# Editing an antibody Fv against the SCC4 homolog

The target was the cohesin loading complex subunit SCC4 homolog from Tetrapoda.

Target sequence: MLAAVLPTTNPIVSSSSQEQARWWLPYYTKWAMENDHSQPLTGKQALNILHMAIEPILAHGAVLDKGRAMFLVAKCQVASAASYSPQKKTEALESAILNLNEAKTYFGMVDCKEQIRDILYLQARLYNSLGRVQERNKCSMLFRQIHQELPSHGVSLLLRL

Starting Fv, numbered sequentially along each chain: VH: EVQLVESGGGLEQPGGSLRLSCAGSGFKVSRSTLTWVRQAPGKGLEWVSSINGLTFDEYYADSVKGRFTISRDNSKNTLYLQMNSLRAEDTAVYYCAKRSYTYLPGGRIRKTPVWGQGTTVTVSS VL: DIVMTQSPLSLPVTPGEPASISCRSSQSLLNSNGNTYLDWYLQKSGQSPQLLIYLASNRASGVPDRFSGSGSGTDFTLKISRVEAEDVGFYYCMQSTNSRLTFGQGTKLEIK

A model of the two together, with the target as the first chain:
Amino acid sequence: MLAAVLPTTNPIVSSSSQEQARWWLPYYTKWAMENDHSQPLTGKQALNILHMAIEPILAHGAVLDKGRAMFLVAKCQVASAASYSPQKKTEALESAILNLNEAKTYFGMVDCKEQIRDILYLQARLYNSLGRVQERNKCSMLFRQIHQELPSHGVSLLLRL
Amino acid sequence: EVQLVESGGGLEQPGGSLRLSCAGSGFKVSRSTLTWVRQAPGKGLEWVSSINGLTFDEYYADSVKGRFTISRDNSKNTLYLQMNSLRAEDTAVYYCAKRSYTYLPGGRIRKTPVWGQGTTVTVSS
Amino acid sequence: DIVMTQSPLSLPVTPGEPASISCRSSQSLLNSNGNTYLDWYLQKSGQSPQLLIYLASNRASGVPDRFSGSGSGTDFTLKISRVEAEDVGFYYCMQSTNSRLTFGQGTKLEIK
Repeated sequence: MLAAVLPTTNPIVSSSSQEQARWWLPYYTKWAMENDHSQPLTGKQALNILHMAIEPILAHGAVLDKGRAMFLVAKCQVASAASYSPQKKTEALESAILNLNEAKTYFGMVDCKEQIRDILYLQARLYNSLGRVQERNKCSMLFRQIHQELPSHGVSLLLRL
Repeated sequence: EVQLVESGGGLEQPGGSLRLSCAGSGFKVSRSTLTWVRQAPGKGLEWVSSINGLTFDEYYADSVKGRFTISRDNSKNTLYLQMNSLRAEDTAVYYCAKRSYTYLPGGRIRKTPVWGQGTTVTVSS
Repeated sequence: DIVMTQSPLSLPVTPGEPASISCRSSQSLLNSNGNTYLDWYLQKSGQSPQLLIYLASNRASGVPDRFSGSGSGTDFTLKISRVEAEDVGFYYCMQSTNSRLTFGQGTKLEIK
């Protein structure tokens, strides 16, 4: 999970994805050099790296990178919350929901409907964990609306596989 | 622009309680590392407490641990310092501070901390 | 906690002359990432502290180049090549090597 949410240096990644990941690379490389680890990062370790990067990315990064950064922060906060006390867990989940709202705004600016759909799914899960049924139901409804707009609902093309 | 405004200072008796506020603007308290620093009259700067906004880890100077609690209200974008069991030596101007970075062309990063103006706490009989 | 010790604690200077302030830490401020987490602050009368130097030697935005920082490990120096009247105030070194910050006692710089 954590390796999948951090920027990659894999040379197979497309040139546009590599360029968009350039803002992350110095911070990830610095962390790797400092820790000399091959193991996946914990959510808290990832948050400590992101702590150095988030303000520069939000000030100067491309809109897509801003969305990715805020989405990554939220996912790392959710991953960390499992080890927290109940009070701290609630705070972490509420913070994650706010960060997801910002990510949705950025992804909306560049019409990244798949990312917005994934964010709504996560927000529904978070609202459910918080017992906020009305907000959960709203996120689920919006998730279904975007899912229906995506090209993958053309099932006949997939059946020819 | 990033700004910090402290409030809630005042006069208290030893053993009393006081809550300081630090209202943030131009940034999100919910993802910032924020710090309380105090300065007793005629004395130097003393770190009091910090909170990491992303991990929620809280840190306290030994002189205040167990008596002071750092916290945030993200909906009001405000940092707090709850001060209980006040002592005369807690008399000081209390500053809140934010670590801030300016990203420059070519990938350089410049450290640009922001400090509030301070709020005065006086603890006396 | 890392103890920060400044010297001198009082520094009267004639305008136009150089000044030098020493700061020593009880343990190394060098991180494995190669950074040395030492900052210098100036606090003028009635004002909040202002950052002069970060990471031992980097001047903060808007700080005149007559200010310079040097040192490594446990021994650090702030130099002012030519003191001006506006430089009067209290100077503090501060370490941020870990999550528990500590300041030096302060050095009062004043004009003779």

All structures and binding effects described here came from computation rather than measurement.

## Step 1: heavy Y103F

Heavy Y103F removed the hydroxyl from a CDR-H3 tyrosine that rested against target W23 and P56. For predicted binding, the edit was beneficial, and it was carried forward.

The pose shifted, and the phenyl ring lay against target Q20, A21, W24 and P56. A less polar ring may have suited this largely nonpolar helical patch, though the gain could also have come from the repositioning.

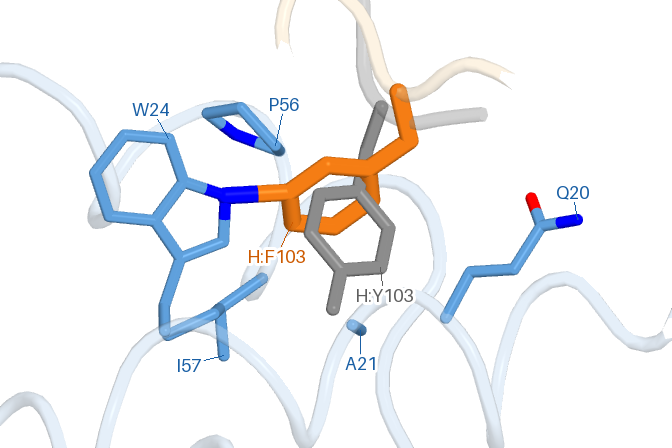
Heavy Y103F near target Q20, A21, W24 and P56, with the old binder laid onto the new pose, the old side chain gray, the new one orange and target residues blue. Dashes in these pictures mark polar contacts in a single prediction; the discussion ignores those that don't recur across predictions.

## Step 2: heavy R31Y and T55S

Heavy R31Y replaced a CDR-H1 arginine that touched target L58 and formed a salt bridge with E102. Heavy T55S trimmed a CDR-H2 threonine lying against target K44 and L47. In silico, affinity declined relative to the best design so far, and the pair was dropped.

In a shifted pose, the tyrosine met target I54, E55 and L58 without the salt bridge, while the serine lost target K44. Either edit, or the movement itself, could have been responsible.

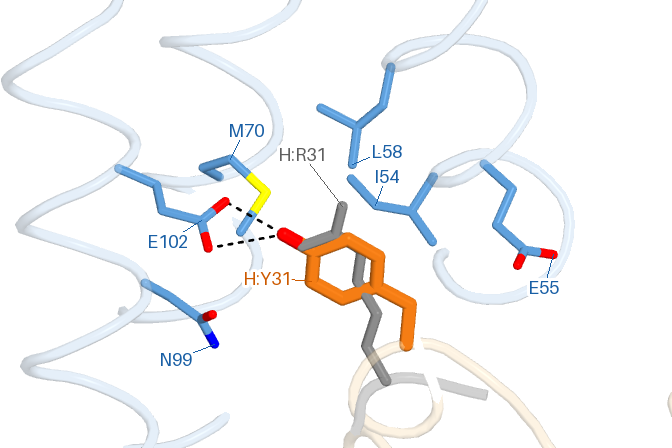
Heavy R31Y with target I54, E55, L58 and E102.

## Step 3: heavy D57F

Heavy D57F replaced a CDR-H2 aspartate that formed salt bridges with target K44 and K88. Against the best design so far, predicted binding was far weaker, and the aspartate stayed.

The ring leaned on target K44 and Y84, the pose moved, and heavy E58 paired with target K88 instead. The likely lesson was that a site flanked by lysines favored a negative charge over hydrophobic bulk.

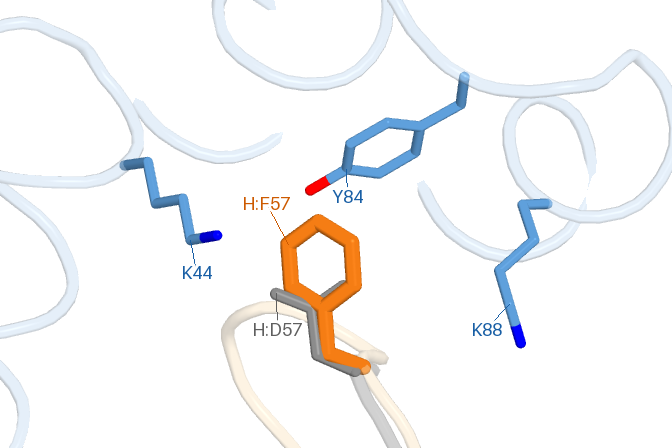
Heavy D57F with target K44, Y84 and K88.

## Step 4: heavy L54F

Heavy L54F enlarged a CDR-H2 leucine that touched target L47 and H51 and made a backbone hydrogen bond to Q77. As far as modelled binding went, the edit was neutral and was not kept.

The ring preserved those contacts and also reached target I54 and V73. Other contacts came and went, with heavy N52 losing its hydrogen bond to target N48, so gains and losses may have cancelled.

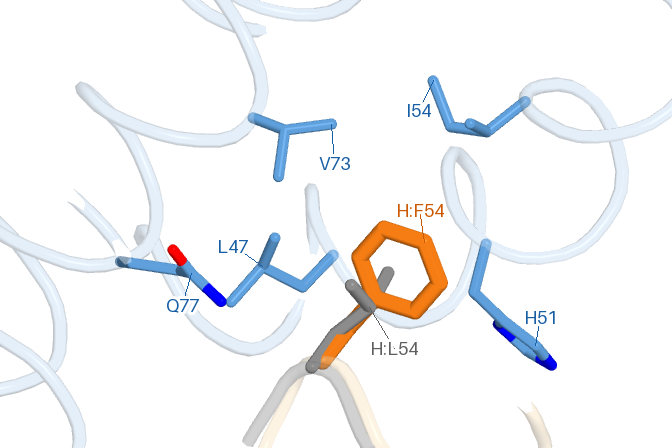
Heavy L54F among target L47, H51, I54, V73 and Q77.

## Step 5: heavy P113L

Heavy P113L changed a CDR-H3 proline that had no lasting contact with the target. The variant's computed affinity improved over the best design so far, and the edit was retained.

The leucine made no stable contact either, so the effect was presumably indirect. Heavy Y101 now hydrogen-bonded to and lay against target H51, and heavy L54 reached target V73, although heavy N52 and R99 lost contacts. Releasing proline's backbone constraint may have let the loop settle differently.

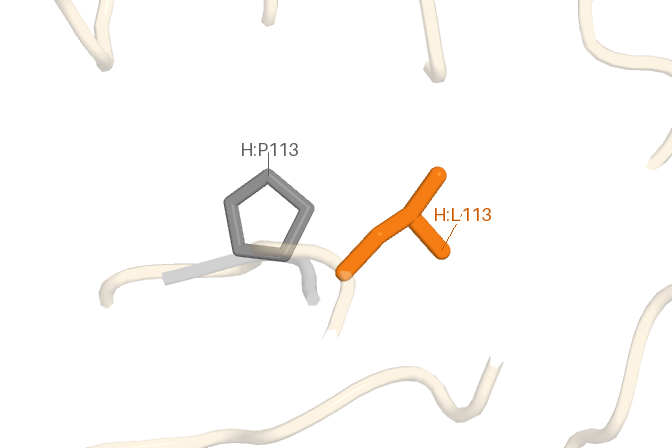
Heavy P113L, with no target residue near enough to draw.

## Step 6: heavy T33H

Heavy T33H replaced a CDR-H1 threonine that hydrogen-bonded to target H51. Compared with the best design so far, predicted binding was equivalent, and the threonine stayed.

The histidine found no consistent partner on the target, which suggested that the original hydrogen bond contributed little.

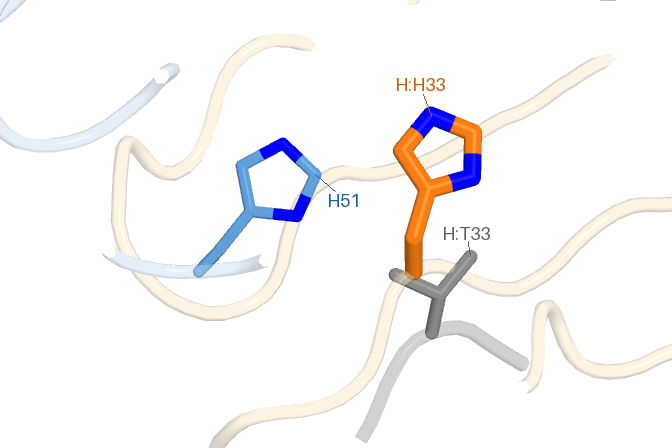
Heavy T33H beside target H51.

## Step 7: heavy R31L

Heavy R31L exchanged the arginine contacting target L58 and E102 for an uncharged side chain. For predicted binding, the edit was neutral and was set aside.

The leucine settled against target M70. Either this nonpolar contact compensated or the salt bridge was worth little, so losing that bridge seemed an incomplete explanation for step 2.

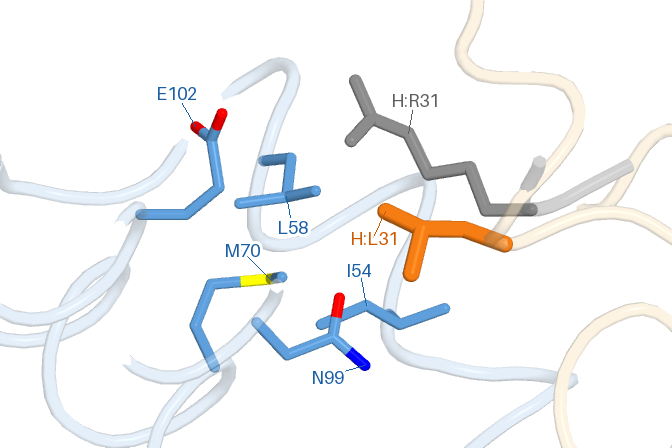
Heavy R31L with target L58, M70 and E102.

## Step 8: heavy T55S

Heavy T55S, now alone, removed a methyl group from the threonine touching target K44 and L47. In silico, affinity was on par with the best design so far, which remained unchanged.

The serine kept target L47 and made a backbone hydrogen bond to Y84, while heavy D57 came to rest on target K44. This tolerance pointed toward heavy R31Y, or the combination, as the problem in step 2, although the background had since changed.

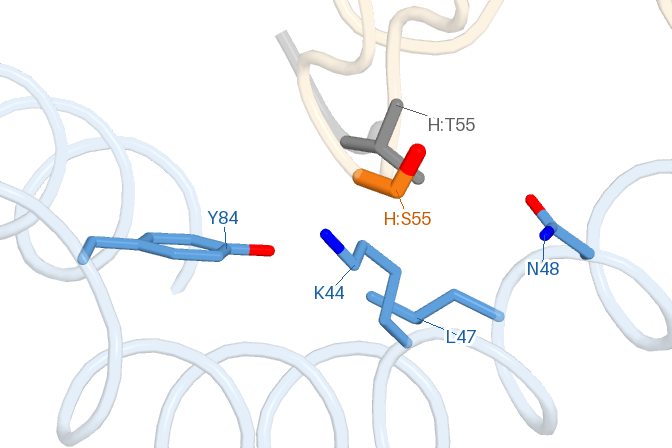
Heavy T55S with target K44, L47 and Y84.

## Step 9: heavy S30R and R99M

Heavy S30R lengthened a CDR-H1 serine with no persistent target contact, and heavy R99M replaced a CDR-H3 arginine that only grazed target E55. Against the best design so far, predicted binding was stronger, and both edits were carried forward.

Heavy R30 lay along target L98, hydrogen-bonded to N99 and formed a salt bridge with E102, while heavy M99 remained peripheral. Arginine's long stem and charged tip plausibly suited this mixed helical surface, but neither edit was tested alone.

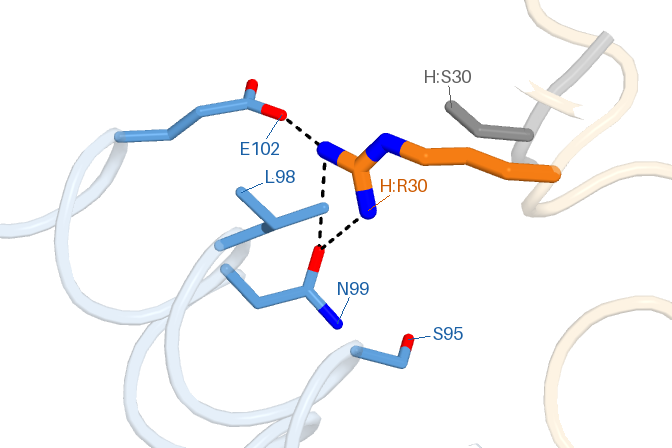
Heavy S30R with target S95, L98, N99 and E102.

## Step 10: heavy R31T and Y101R

Heavy R31T shortened an arginine paired with target E102. Heavy Y101R replaced a CDR-H3 tyrosine that lay against target H51, M52 and P56, with hydrogen bonds to H51 and E55. As far as modelled binding went, the pair was detrimental and was discarded.

The threonine lost the salt bridge and only skimmed the target, whereas the new arginine kept the tyrosine's partners. The cost may have come from poor contact at heavy position 31, or from trading a rigid ring for a flexible, charged chain.

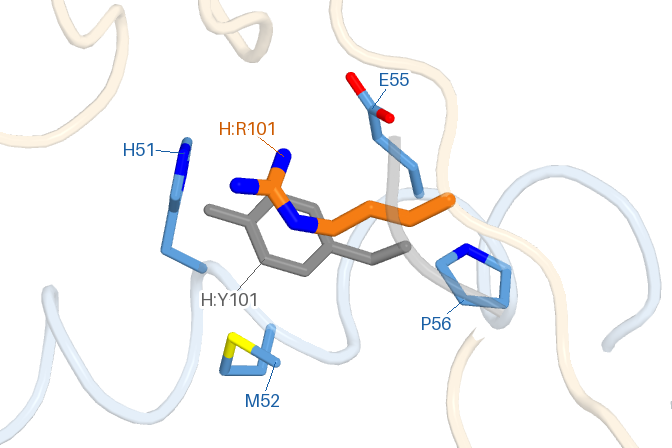
Heavy Y101R with target H51, M52, E55 and P56.

## Step 11: heavy R31L

Heavy R31L was tried again, now with heavy R30 and R31 both paired with target E102. Computed affinity matched that of the best design so far, and the edit was not adopted.

The leucine again found target M70, while heavy F103 lost target W24. As before, the charge at heavy position 31 appeared replaceable by a nonpolar contact.

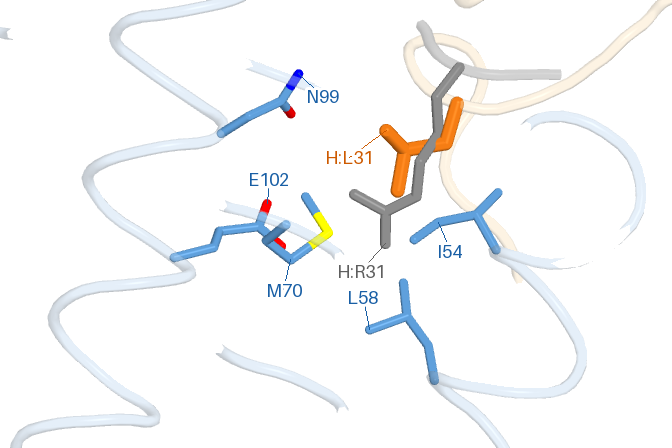
Heavy R31L near target M70, N99 and E102.

## Step 12: heavy T102A

Heavy T102A shrank a CDR-H3 threonine that brushed target P56. Relative to the best design so far, predicted binding was equivalent, and the threonine stayed.

The alanine brushed the same residue, and heavy T55 lost contact with target K44. The side chain at heavy position 102 probably contributed little.

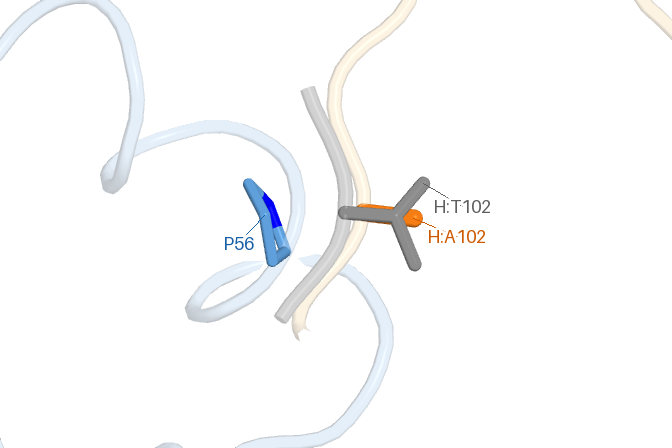
Heavy T102A beside target P56.

## Step 13: heavy T102A and F103Y

Heavy T102A, next to target P56, was combined with heavy F103Y, which restored the hydroxyl to a ring now nestled among target Q20, A21, W24, Y28, A53, P56 and I57. For predicted binding, the pair was neutral and was not kept.

The alanine stayed marginal, and the tyrosine retained only target Q20, A21 and P56. The contacts did not explain why this cost nothing; the advantage seen in step 1 may have depended on the surrounding sequence.

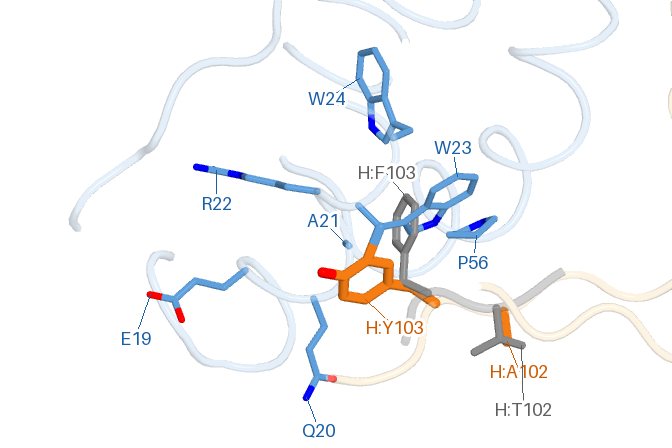
Heavy F103Y and T102A with target Q20, A21, W24 and P56.

## Step 14: heavy L104F and light N33V

Heavy L104F enlarged a CDR-H3 leucine that grazed target Q20, and light N33V replaced a CDR-L1 asparagine in faint contact with target M52. In silico, affinity was level with the best design so far, and neither edit was retained.

The new ring still only grazed target Q20. The valine met target L6, while heavy F103 lost target A53, perhaps an even trade.

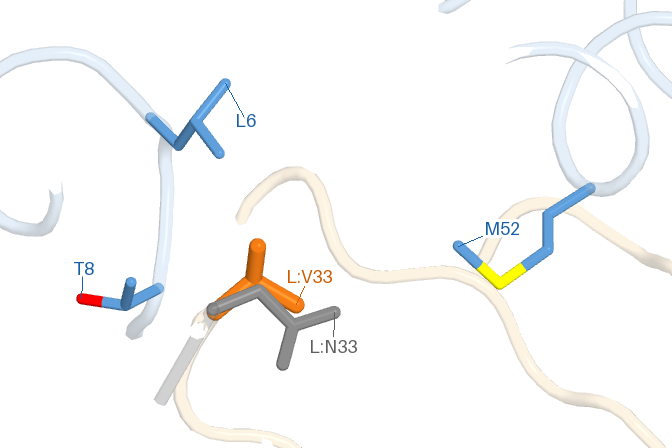
Light N33V with target L6, T8 and M52.

## Step 15: heavy S100G and F103V

Heavy S100G removed a CDR-H3 side chain at the edge of target E55, and heavy F103V replaced the ring seated around target W24, Y28 and P56. Against the best design so far, predicted binding was equivalent, and the pair was set aside.

The glycine stayed peripheral, and the valine only skimmed target P56 and H60. The contacts did not account for this tolerance. Unless glycine compensated, the ring mattered less than its extensive packing implied.

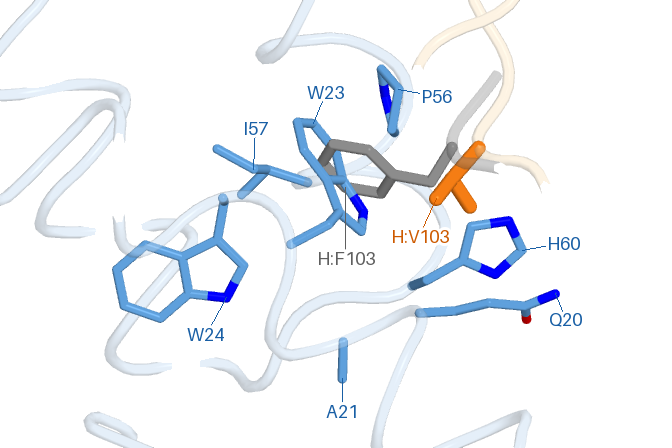
Heavy F103V with target W24, P56, I57 and H60.

## Step 16: heavy K28T and T33L

In CDR-H1, heavy K28T replaced a lysine in slight contact with target E102, and heavy T33L replaced the threonine hydrogen-bonded to target H51. As far as modelled binding went, the pair was neutral and was not adopted.

Heavy T28 had no regular partner, and heavy L33 merely brushed target H51. The hydrogen bond again looked dispensable.

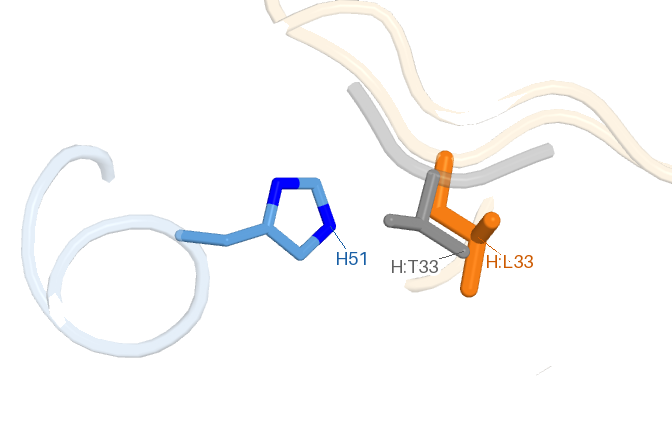
Heavy T33L beside target H51.

## The resulting design and what the predictions favored

The overall best design came from step 9 and carried heavy S30R, R99M, Y103F and P113L. Its predicted binding was far better than that of the starting Fv, and its interface was modelled with confidence.

Final sequence: VH: EVQLVESGGGLEQPGGSLRLSCAGSGFKVRRSTLTWVRQAPGKGLEWVSSINGLTFDEYYADSVKGRFTISRDNSKNTLYLQMNSLRAEDTAVYYCAKMSYTFLPGGRIRKTLVWGQGTTVTVSS VL: DIVMTQSPLSLPVTPGEPASISCRSSQSLLNSNGNTYLDWYLQKSGQSPQLLIYLASNRASGVPDRFSGSGSGTDFTLKISRVEAEDVGFYYCMQSTNSRLTFGQGTKLEIK

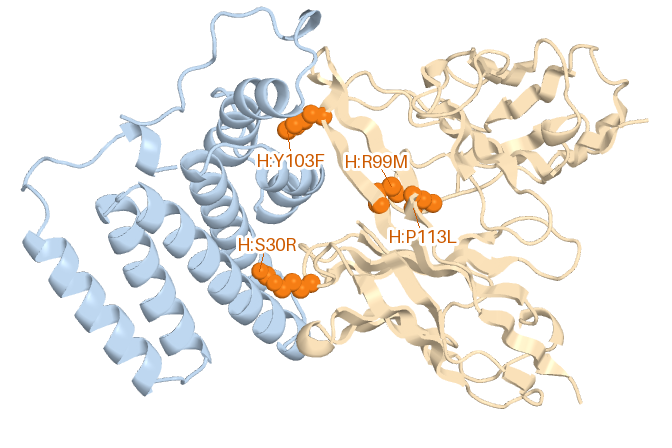
The whole final complex, with the target pale blue, the binder pale orange and side chains that differ from the start as orange spheres.

The predictions favored an interface carried by the heavy chain, with charges matched to the target's helices. The clearest preference was for aspartate at heavy 57, facing target K44. Arginine at heavy 30, reaching target E102, was favored together with methionine at heavy 99. Heavy R72 and K98 paired with target E91 and E55, and heavy F56 lay across target K88, E91, A92 and S95, but these were never varied.

Around target H51, the models favored a hydrophobic leucine or phenylalanine at heavy 54 and retained tyrosine at heavy 101, with leucine at heavy 113 apparently helping indirectly. Phenylalanine at heavy 103 filled the patch around target W24 and P56, yet tyrosine and valine were tolerated in later paired edits. Heavy 33, 55 and 102 also accepted substitutions, and heavy 31 accepted leucine.

The predictions argued most strongly against replacing the heavy 57 aspartate with a bulky nonpolar ring. They also disfavored heavy R31Y with T55S, and heavy R31T with Y101R. Extra contacts alone were an unreliable guide to better predicted binding.